Interviewer: The target is a helix-turn-helix domain containing protein from an uncultured Caudovirales phage, possibly just one domain of it.

Target sequence: MLIKVRGVTYPSVKAAAEALEVKTDAIYSALNRGNMDTVGMGKSQPRPVDLDGVVFPSIRSASLALGFGRTYLSKVLSRESAHGLKKVREAVEVYKEKNKCTT

Starting nanobody, numbered sequentially along the chain: QVQLVESGGGLVQPRGSLRLSCAASGFTSSIYAMSWYRQAPGKEREMVSTIWMKRGTINYSDSVKGRFTISRDNAKNTVYLHMNSLKPEDTAVYYCNAVSNYGWPWGQGTQVTVSS

Designer: All structures and binding outcomes here are a model's predictions, not measurements.

Interviewer: What does W52Y do in the nanobody's CDR2?

Designer: W52 has no contacts to rely on, because the model cannot place the starting design confidently. The replacement is predicted to impair binding. The mutant's position is also uncertain, so the contacts offer no explanation. The starting design remains our template.

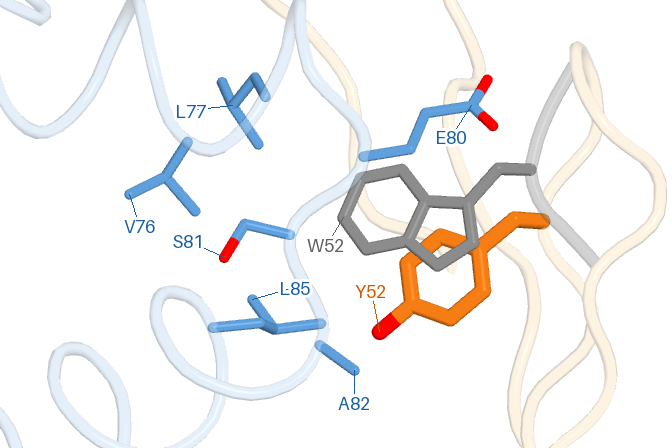
W52Y beside target L77, E80, S81 and L85, with the old side chain gray, the new one orange and target residues blue. These views use one predicted model apiece and draw its polar contacts as dashes; a bond that most other predictions lack is treated as absent in the text.

Interviewer: What about T57L/Y102S, in CDR2 and CDR3?

Designer: Neither original residue has a known partner. Predicted binding stays about the same. L57 grazes target E80 and S102 brushes target R47 through D50, perhaps too lightly to matter. Neither is kept.

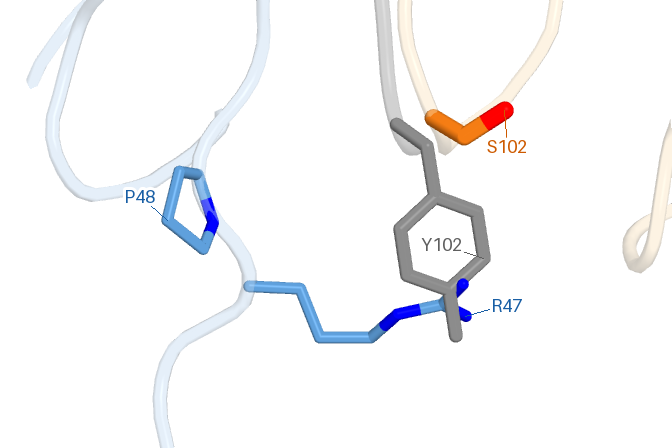
Y102S with target R47 and P48.

Interviewer: And W104Y, in CDR3?

Designer: W104's contacts are likewise unresolved. This mutant is less likely to bind, by the model, and finds no definite pose. The larger ring may be useful, but no contacts establish that, and W104 stays.

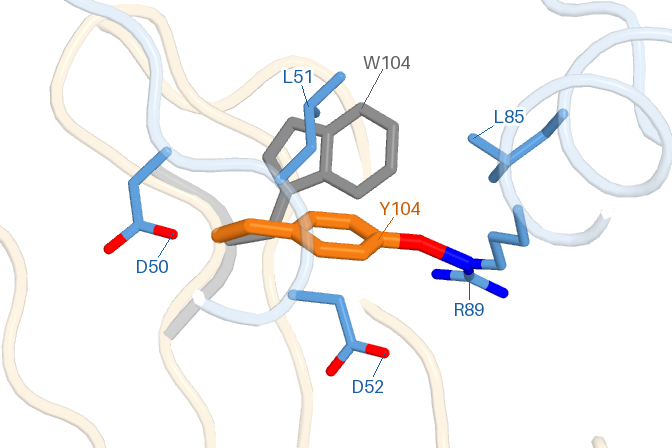
W104Y, with the old binder laid onto the new pose, near target D50, L51, D52, L85 and R89.

Interviewer: V99I adds one carbon in CDR3. Does that matter?

Designer: From a valine with no dependable contacts, it makes no real difference to predicted binding. I99 only skims target L77, L85 and R89, so the extra bulk seems to gain little. The template is unchanged.

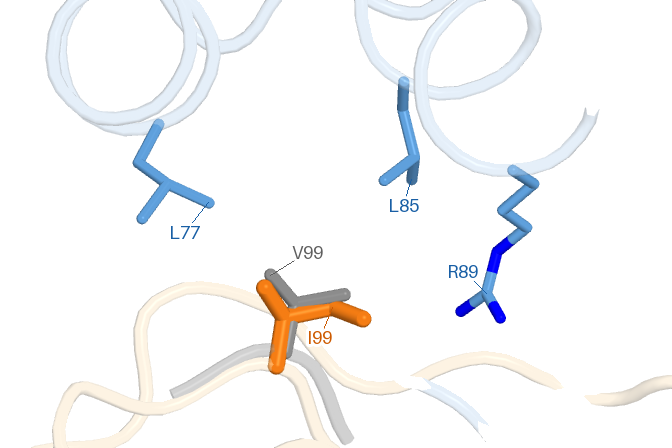
V99I with target L77, L85 and R89.

Interviewer: What if its neighbor loses its side chain, with S100G?

Designer: S100 has no established partner either. The mutant is about as likely to bind, by the model, and its placement is still unclear. We keep serine.

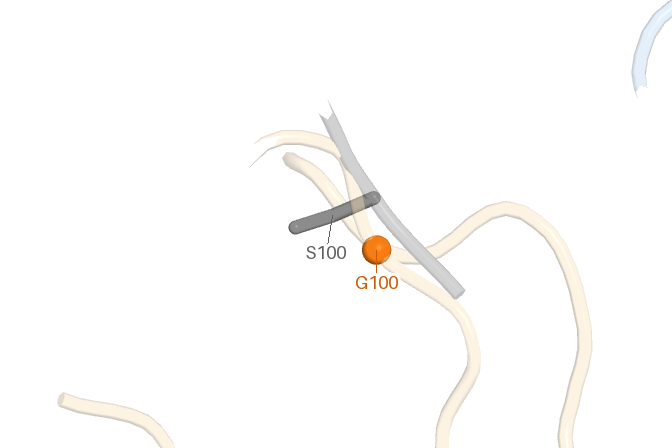
S100G, with no target residue close enough to draw.

Interviewer: How does Y102H fare?

Designer: Y102 still has no assigned contacts, and predicted binding holds level. The histidine makes only glancing contact with target R47 and is not adopted.

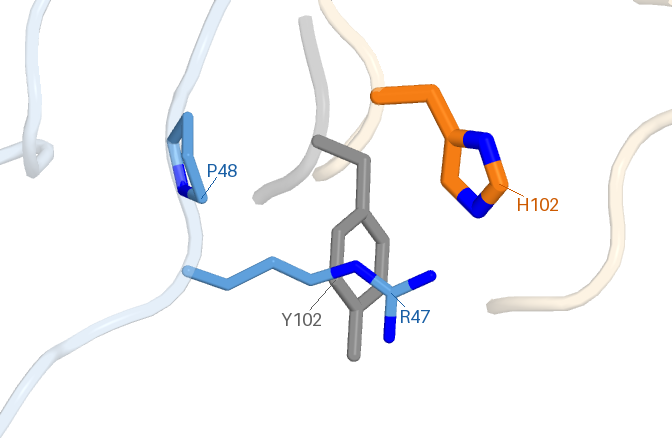
Y102H with target R47 and P48.

Interviewer: What comes of Y32Q/W52K, in CDR1 and CDR2?

Designer: Two aromatics with undetermined contacts become flexible polar residues. The mutant is predicted to bind more weakly, again without a settled pose. Losing nonpolar surface could be the cause, but the two effects cannot be separated. Both are dropped.

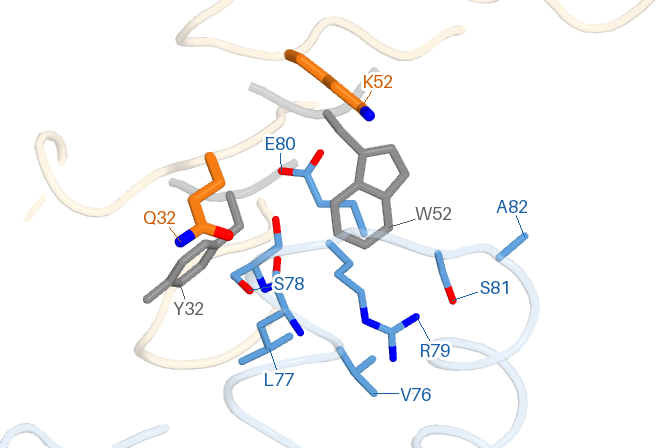
Y32Q/W52K near target V76 through A82.

Interviewer: And Y32L/G103Y, in CDR1 and CDR3?

Designer: Neither Y32 nor G103 has a reliable contact beforehand. Together the replacements are predicted to improve binding, and a defined pose emerges. L32 rests against L77 on a target helix, while Y103 lies against D50 on a target strand. Leucine against leucine is a natural hydrophobic match, and tyrosine offers surface that glycine lacks. Either or both could be responsible. This becomes the template.

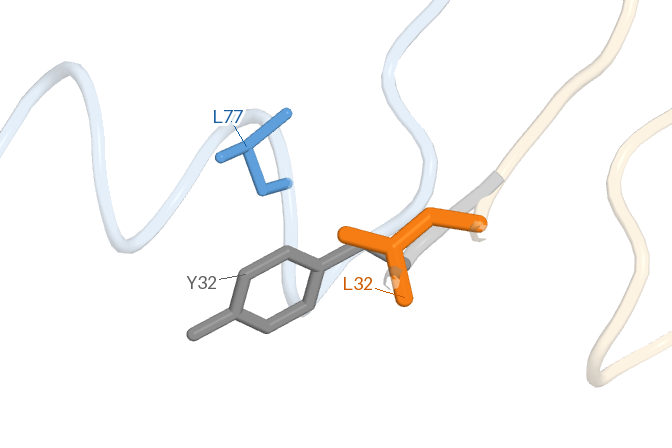
Y32L with target L77.

Interviewer: From there, what does R55Y/Y102H/Y103G do?

Designer: In CDR2, R55 forms a salt bridge and a backbone hydrogen bond with target E80, and also bonds to target R79's backbone. In CDR3, Y102 leans on target R47 and pairs its backbone with target D50, which Y103 also touches. The mutant is less likely to bind, by the model. The defined pose disappears, plausibly because both loops lose support at once, though no single replacement can be blamed. The template stands.

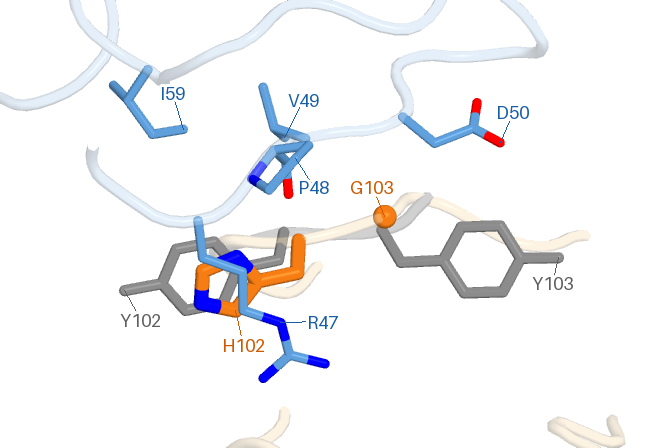
Y102H/Y103G with target R47 through D50 and I59.

Interviewer: What about N101R in CDR3?

Designer: N101 only brushes target V49, I59 and L77. With arginine, the nanobody is predicted to bind more tightly. R101 settles against target I59, so its long aliphatic stem probably reaches a hydrophobic surface that asparagine hardly covers. It joins the template.

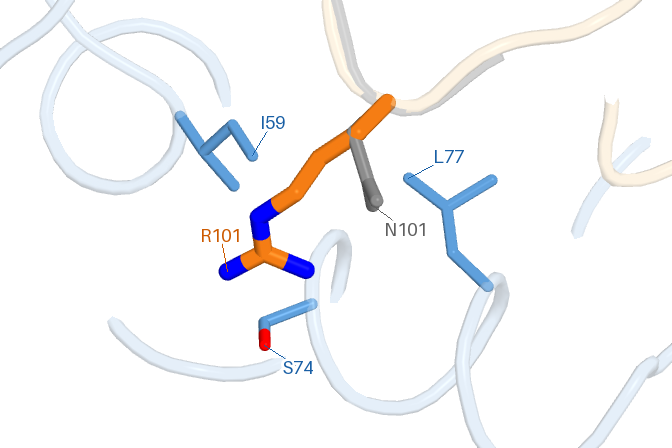
N101R with target I59, S74 and L77.

Interviewer: What happens with N97D, at the base of CDR3?

Designer: N97 hydrogen bonds to target R89. The replacement is predicted to impair binding. D97 does lie against R89 and form a salt bridge, but the nanobody's framework Y37 loses its hydrogen bond to that arginine. Its K54 and R55 also lose hydrogen bonds to target E80 and R79, respectively. The new charge pair seems not to repay the disturbance, so N97 stays.

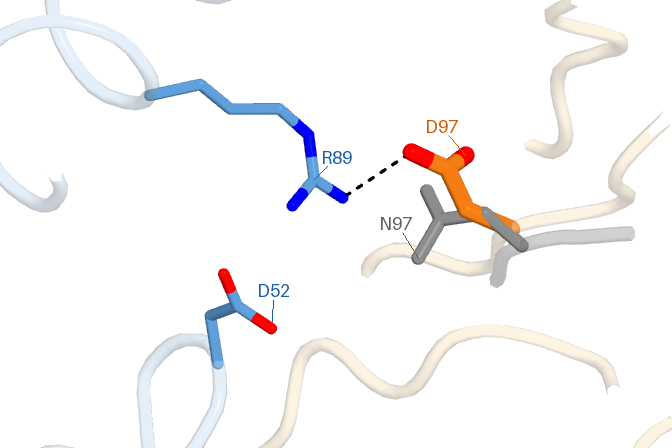
N97D with target D52 and R89.

Interviewer: And Y102Q?

Designer: Y102 now lies against target R47 and V49, with its backbone bonded to target D50. This mutant is predicted to bind far more weakly. Q102 keeps the backbone bond but loses the packing. The nanobody's R55 loses its salt bridge to target E80, and its W104 shifts from target L73 to L77. The ring probably braces this pose, which could explain why serine and histidine mutants made little difference before a pose was established. We keep Y102.

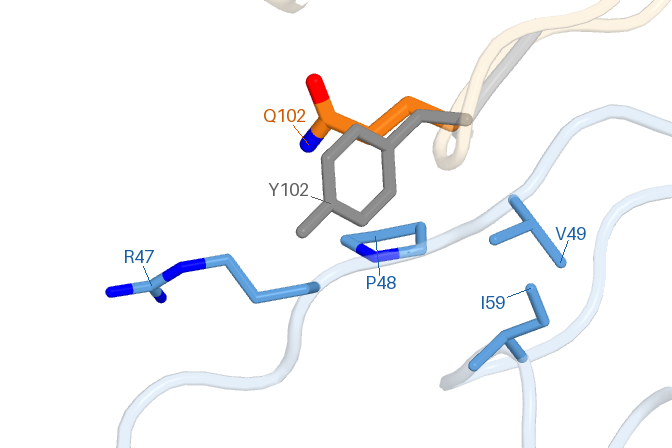
Y102Q with target R47, P48, V49 and I59.

Interviewer: What does S100T bring to CDR3?

Designer: S100 makes no lasting contact with the target. Threonine is predicted to improve binding. Yet T100 merely grazes target L77, while R55 loses its bond to the target R79 backbone and its salt bridge to E80, and Y102 loses target V49. The contacts do not explain the gain, although a branched side chain might steady the loop. T100 enters the template.

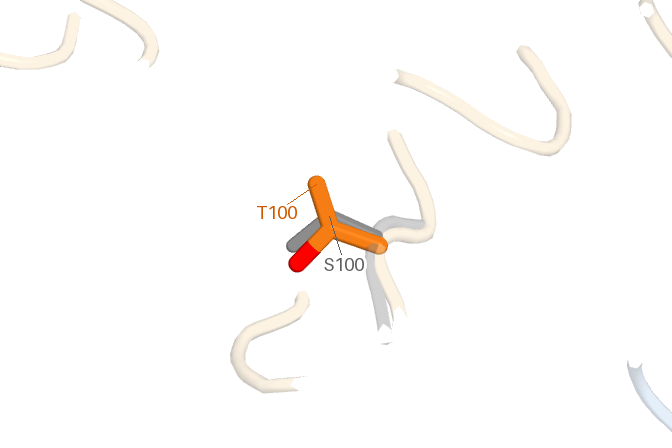
S100T, with no target residue near enough to be shown.

Interviewer: How about N97Y?

Designer: N97 still hydrogen bonds to target R89. The tyrosine mutant is less likely to bind, by the model. Y97 presses against R89 without that bond. Taken with aspartate, this suggests that a well-placed hydrogen bond suits this spot better than added bulk or charge. N97 remains.

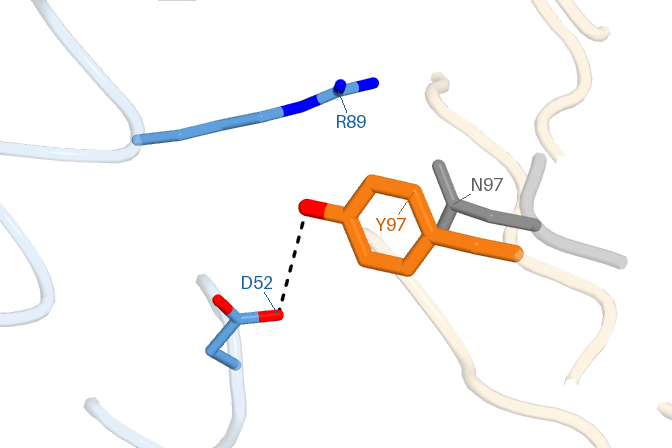
N97Y with target D52 and R89.

Interviewer: And S29G/N59D, in CDR1 and CDR2?

Designer: The nanobody's S29 lightly touches target R47, and its N59 sits against target A82. The pair is predicted to impair binding. G29 has no persistent contact, while D59 still meets A82. A looser CDR1 or a charge beside nonpolar alanine might be the cost, but neither is tested alone. Neither carries forward.

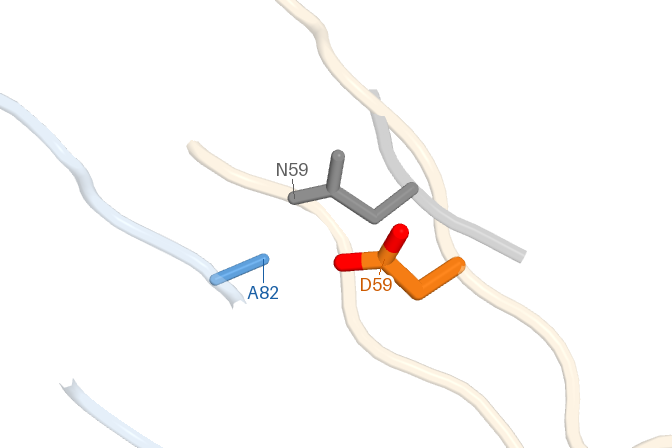
N59D with target A82.

Interviewer: What does T57R do in CDR2?

Designer: T57 hydrogen bonds to target E80. Predicted binding is essentially unchanged. R57 bonds to the target R79 backbone instead, and the nanobody's W106 gains contact with target D52. It looks like an even trade, and the template keeps threonine.

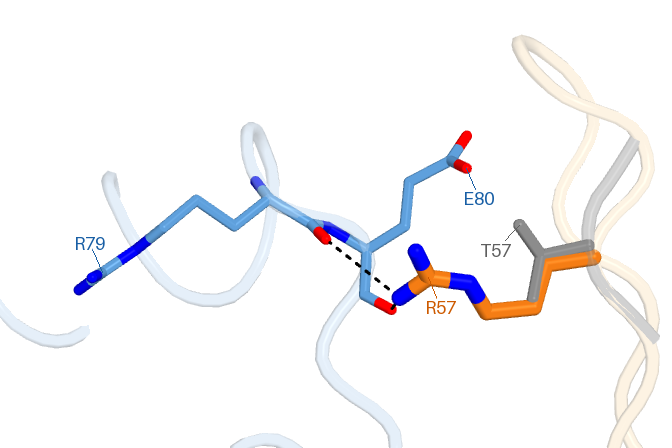
T57R with target R79 and E80.

Interviewer: What about K54R/N97S/R101P, across CDR2 and CDR3?

Designer: K54's backbone bonds to target E80, and N97 bonds to target R89. R101 lies against target I59 and hydrogen bonds to target S74. The mutant is predicted to bind more weakly. S97 preserves the R89 bond, but R54 only skims target S78 and E80, and P101 only skims target V49 and L77. Elsewhere, the nanobody's V99, Y102 and W106 gain contacts with target L85, R47 and R89, respectively. The losses at 54 and 101 may outweigh these, though the replacements cannot be judged separately. None is kept.

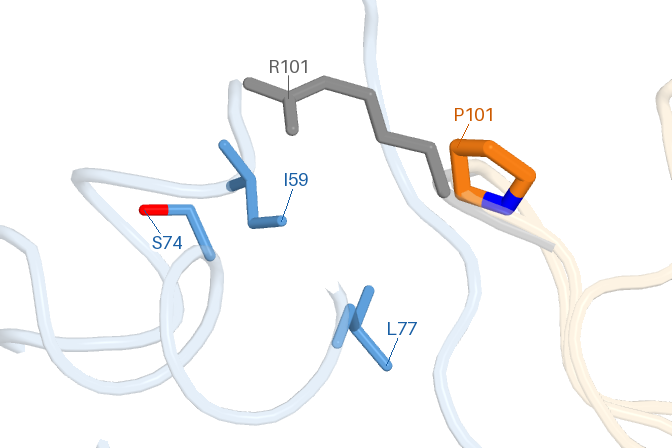
R101P with target I59, S74 and L77.

Interviewer: And F27V/S29D/M53R, in CDR1 and CDR2?

Designer: F27 has no regular target contact, S29 brushes target R47, and M53 brushes target E80. This mutant is more likely to bind, by the model. D29 forms a salt bridge with R47, while V27 stays uninvolved and R53 only grazes E80. The nanobody's K54 gains a bond to the target S78 backbone, and its R55 regains the E80 salt bridge. Its W104 picks up target V92 but gives up target L85 and a backbone bond to D50. Better charge matching is a plausible reason, though the credit belongs to the set. All three are kept.

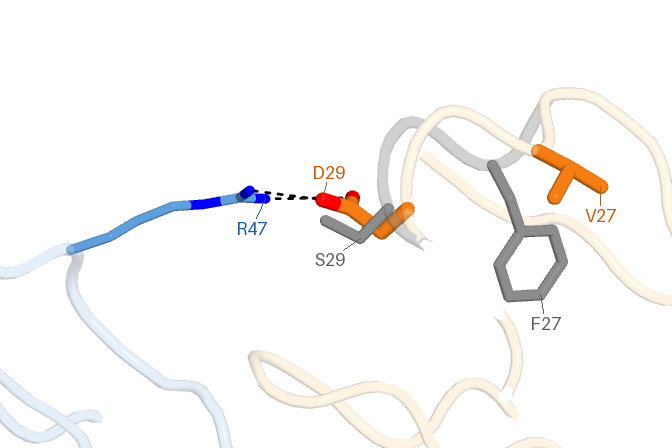
F27V/S29D with target R47.

Interviewer: Which design comes out best overall?

Designer: That one, which carries F27V/S29D/Y32L/M53R/S100T/N101R/G103Y. It has a confidently modelled interface and is predicted to bind far more tightly than the starting nanobody.

Final sequence: QVQLVESGGGLVQPRGSLRLSCAASGVTDSILAMSWYRQAPGKEREMVSTIWRKRGTINYSDSVKGRFTISRDNAKNTVYLHMNSLKPEDTAVYYCNAVTRYYWPWGQGTQVTVSS

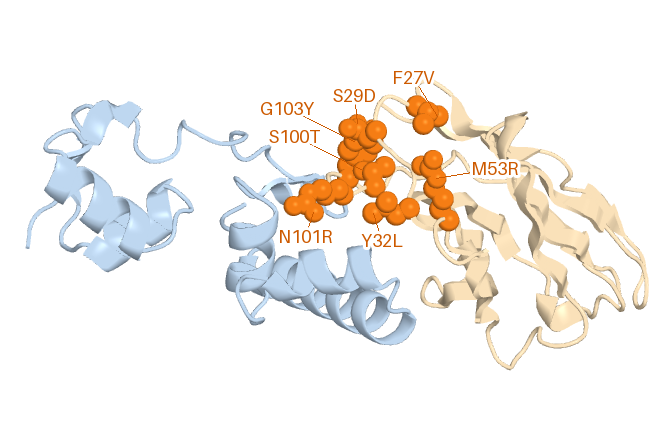
The final complex, with the target pale blue, the binder pale orange and side chains that differ from the start as orange spheres.

Interviewer: So what does this target want from a binder?

Designer: The predictions favor a CDR3 with large side chains along the target's strand and nearby helices. An aromatic at 102 covers target R47 while its backbone pairs with D50, and Y103 also meets D50. W104 spreads across target L51, D52, V88, R89 and V92, with framework W106 hydrogen bonding to D52. Target I59 suits the long stem of R101, and target L77 suits the nonpolar L32. Threonine is preferred at 100, for unclear reasons.

In CDR2, W52 covers target E80, S81 and L85, while K54 hydrogen bonds to target S78 and E80. The favored charge pairs are the binder's R55 with target E80 and its D29 with target R47. Target R89, however, is best served by neutral hydrogen bonding from N97 and framework Y37.

The predictions argue against aspartate or tyrosine at binder position 97, against shrinking the tryptophans at 52 and 104, and especially against trading the ring at 102 for glutamine.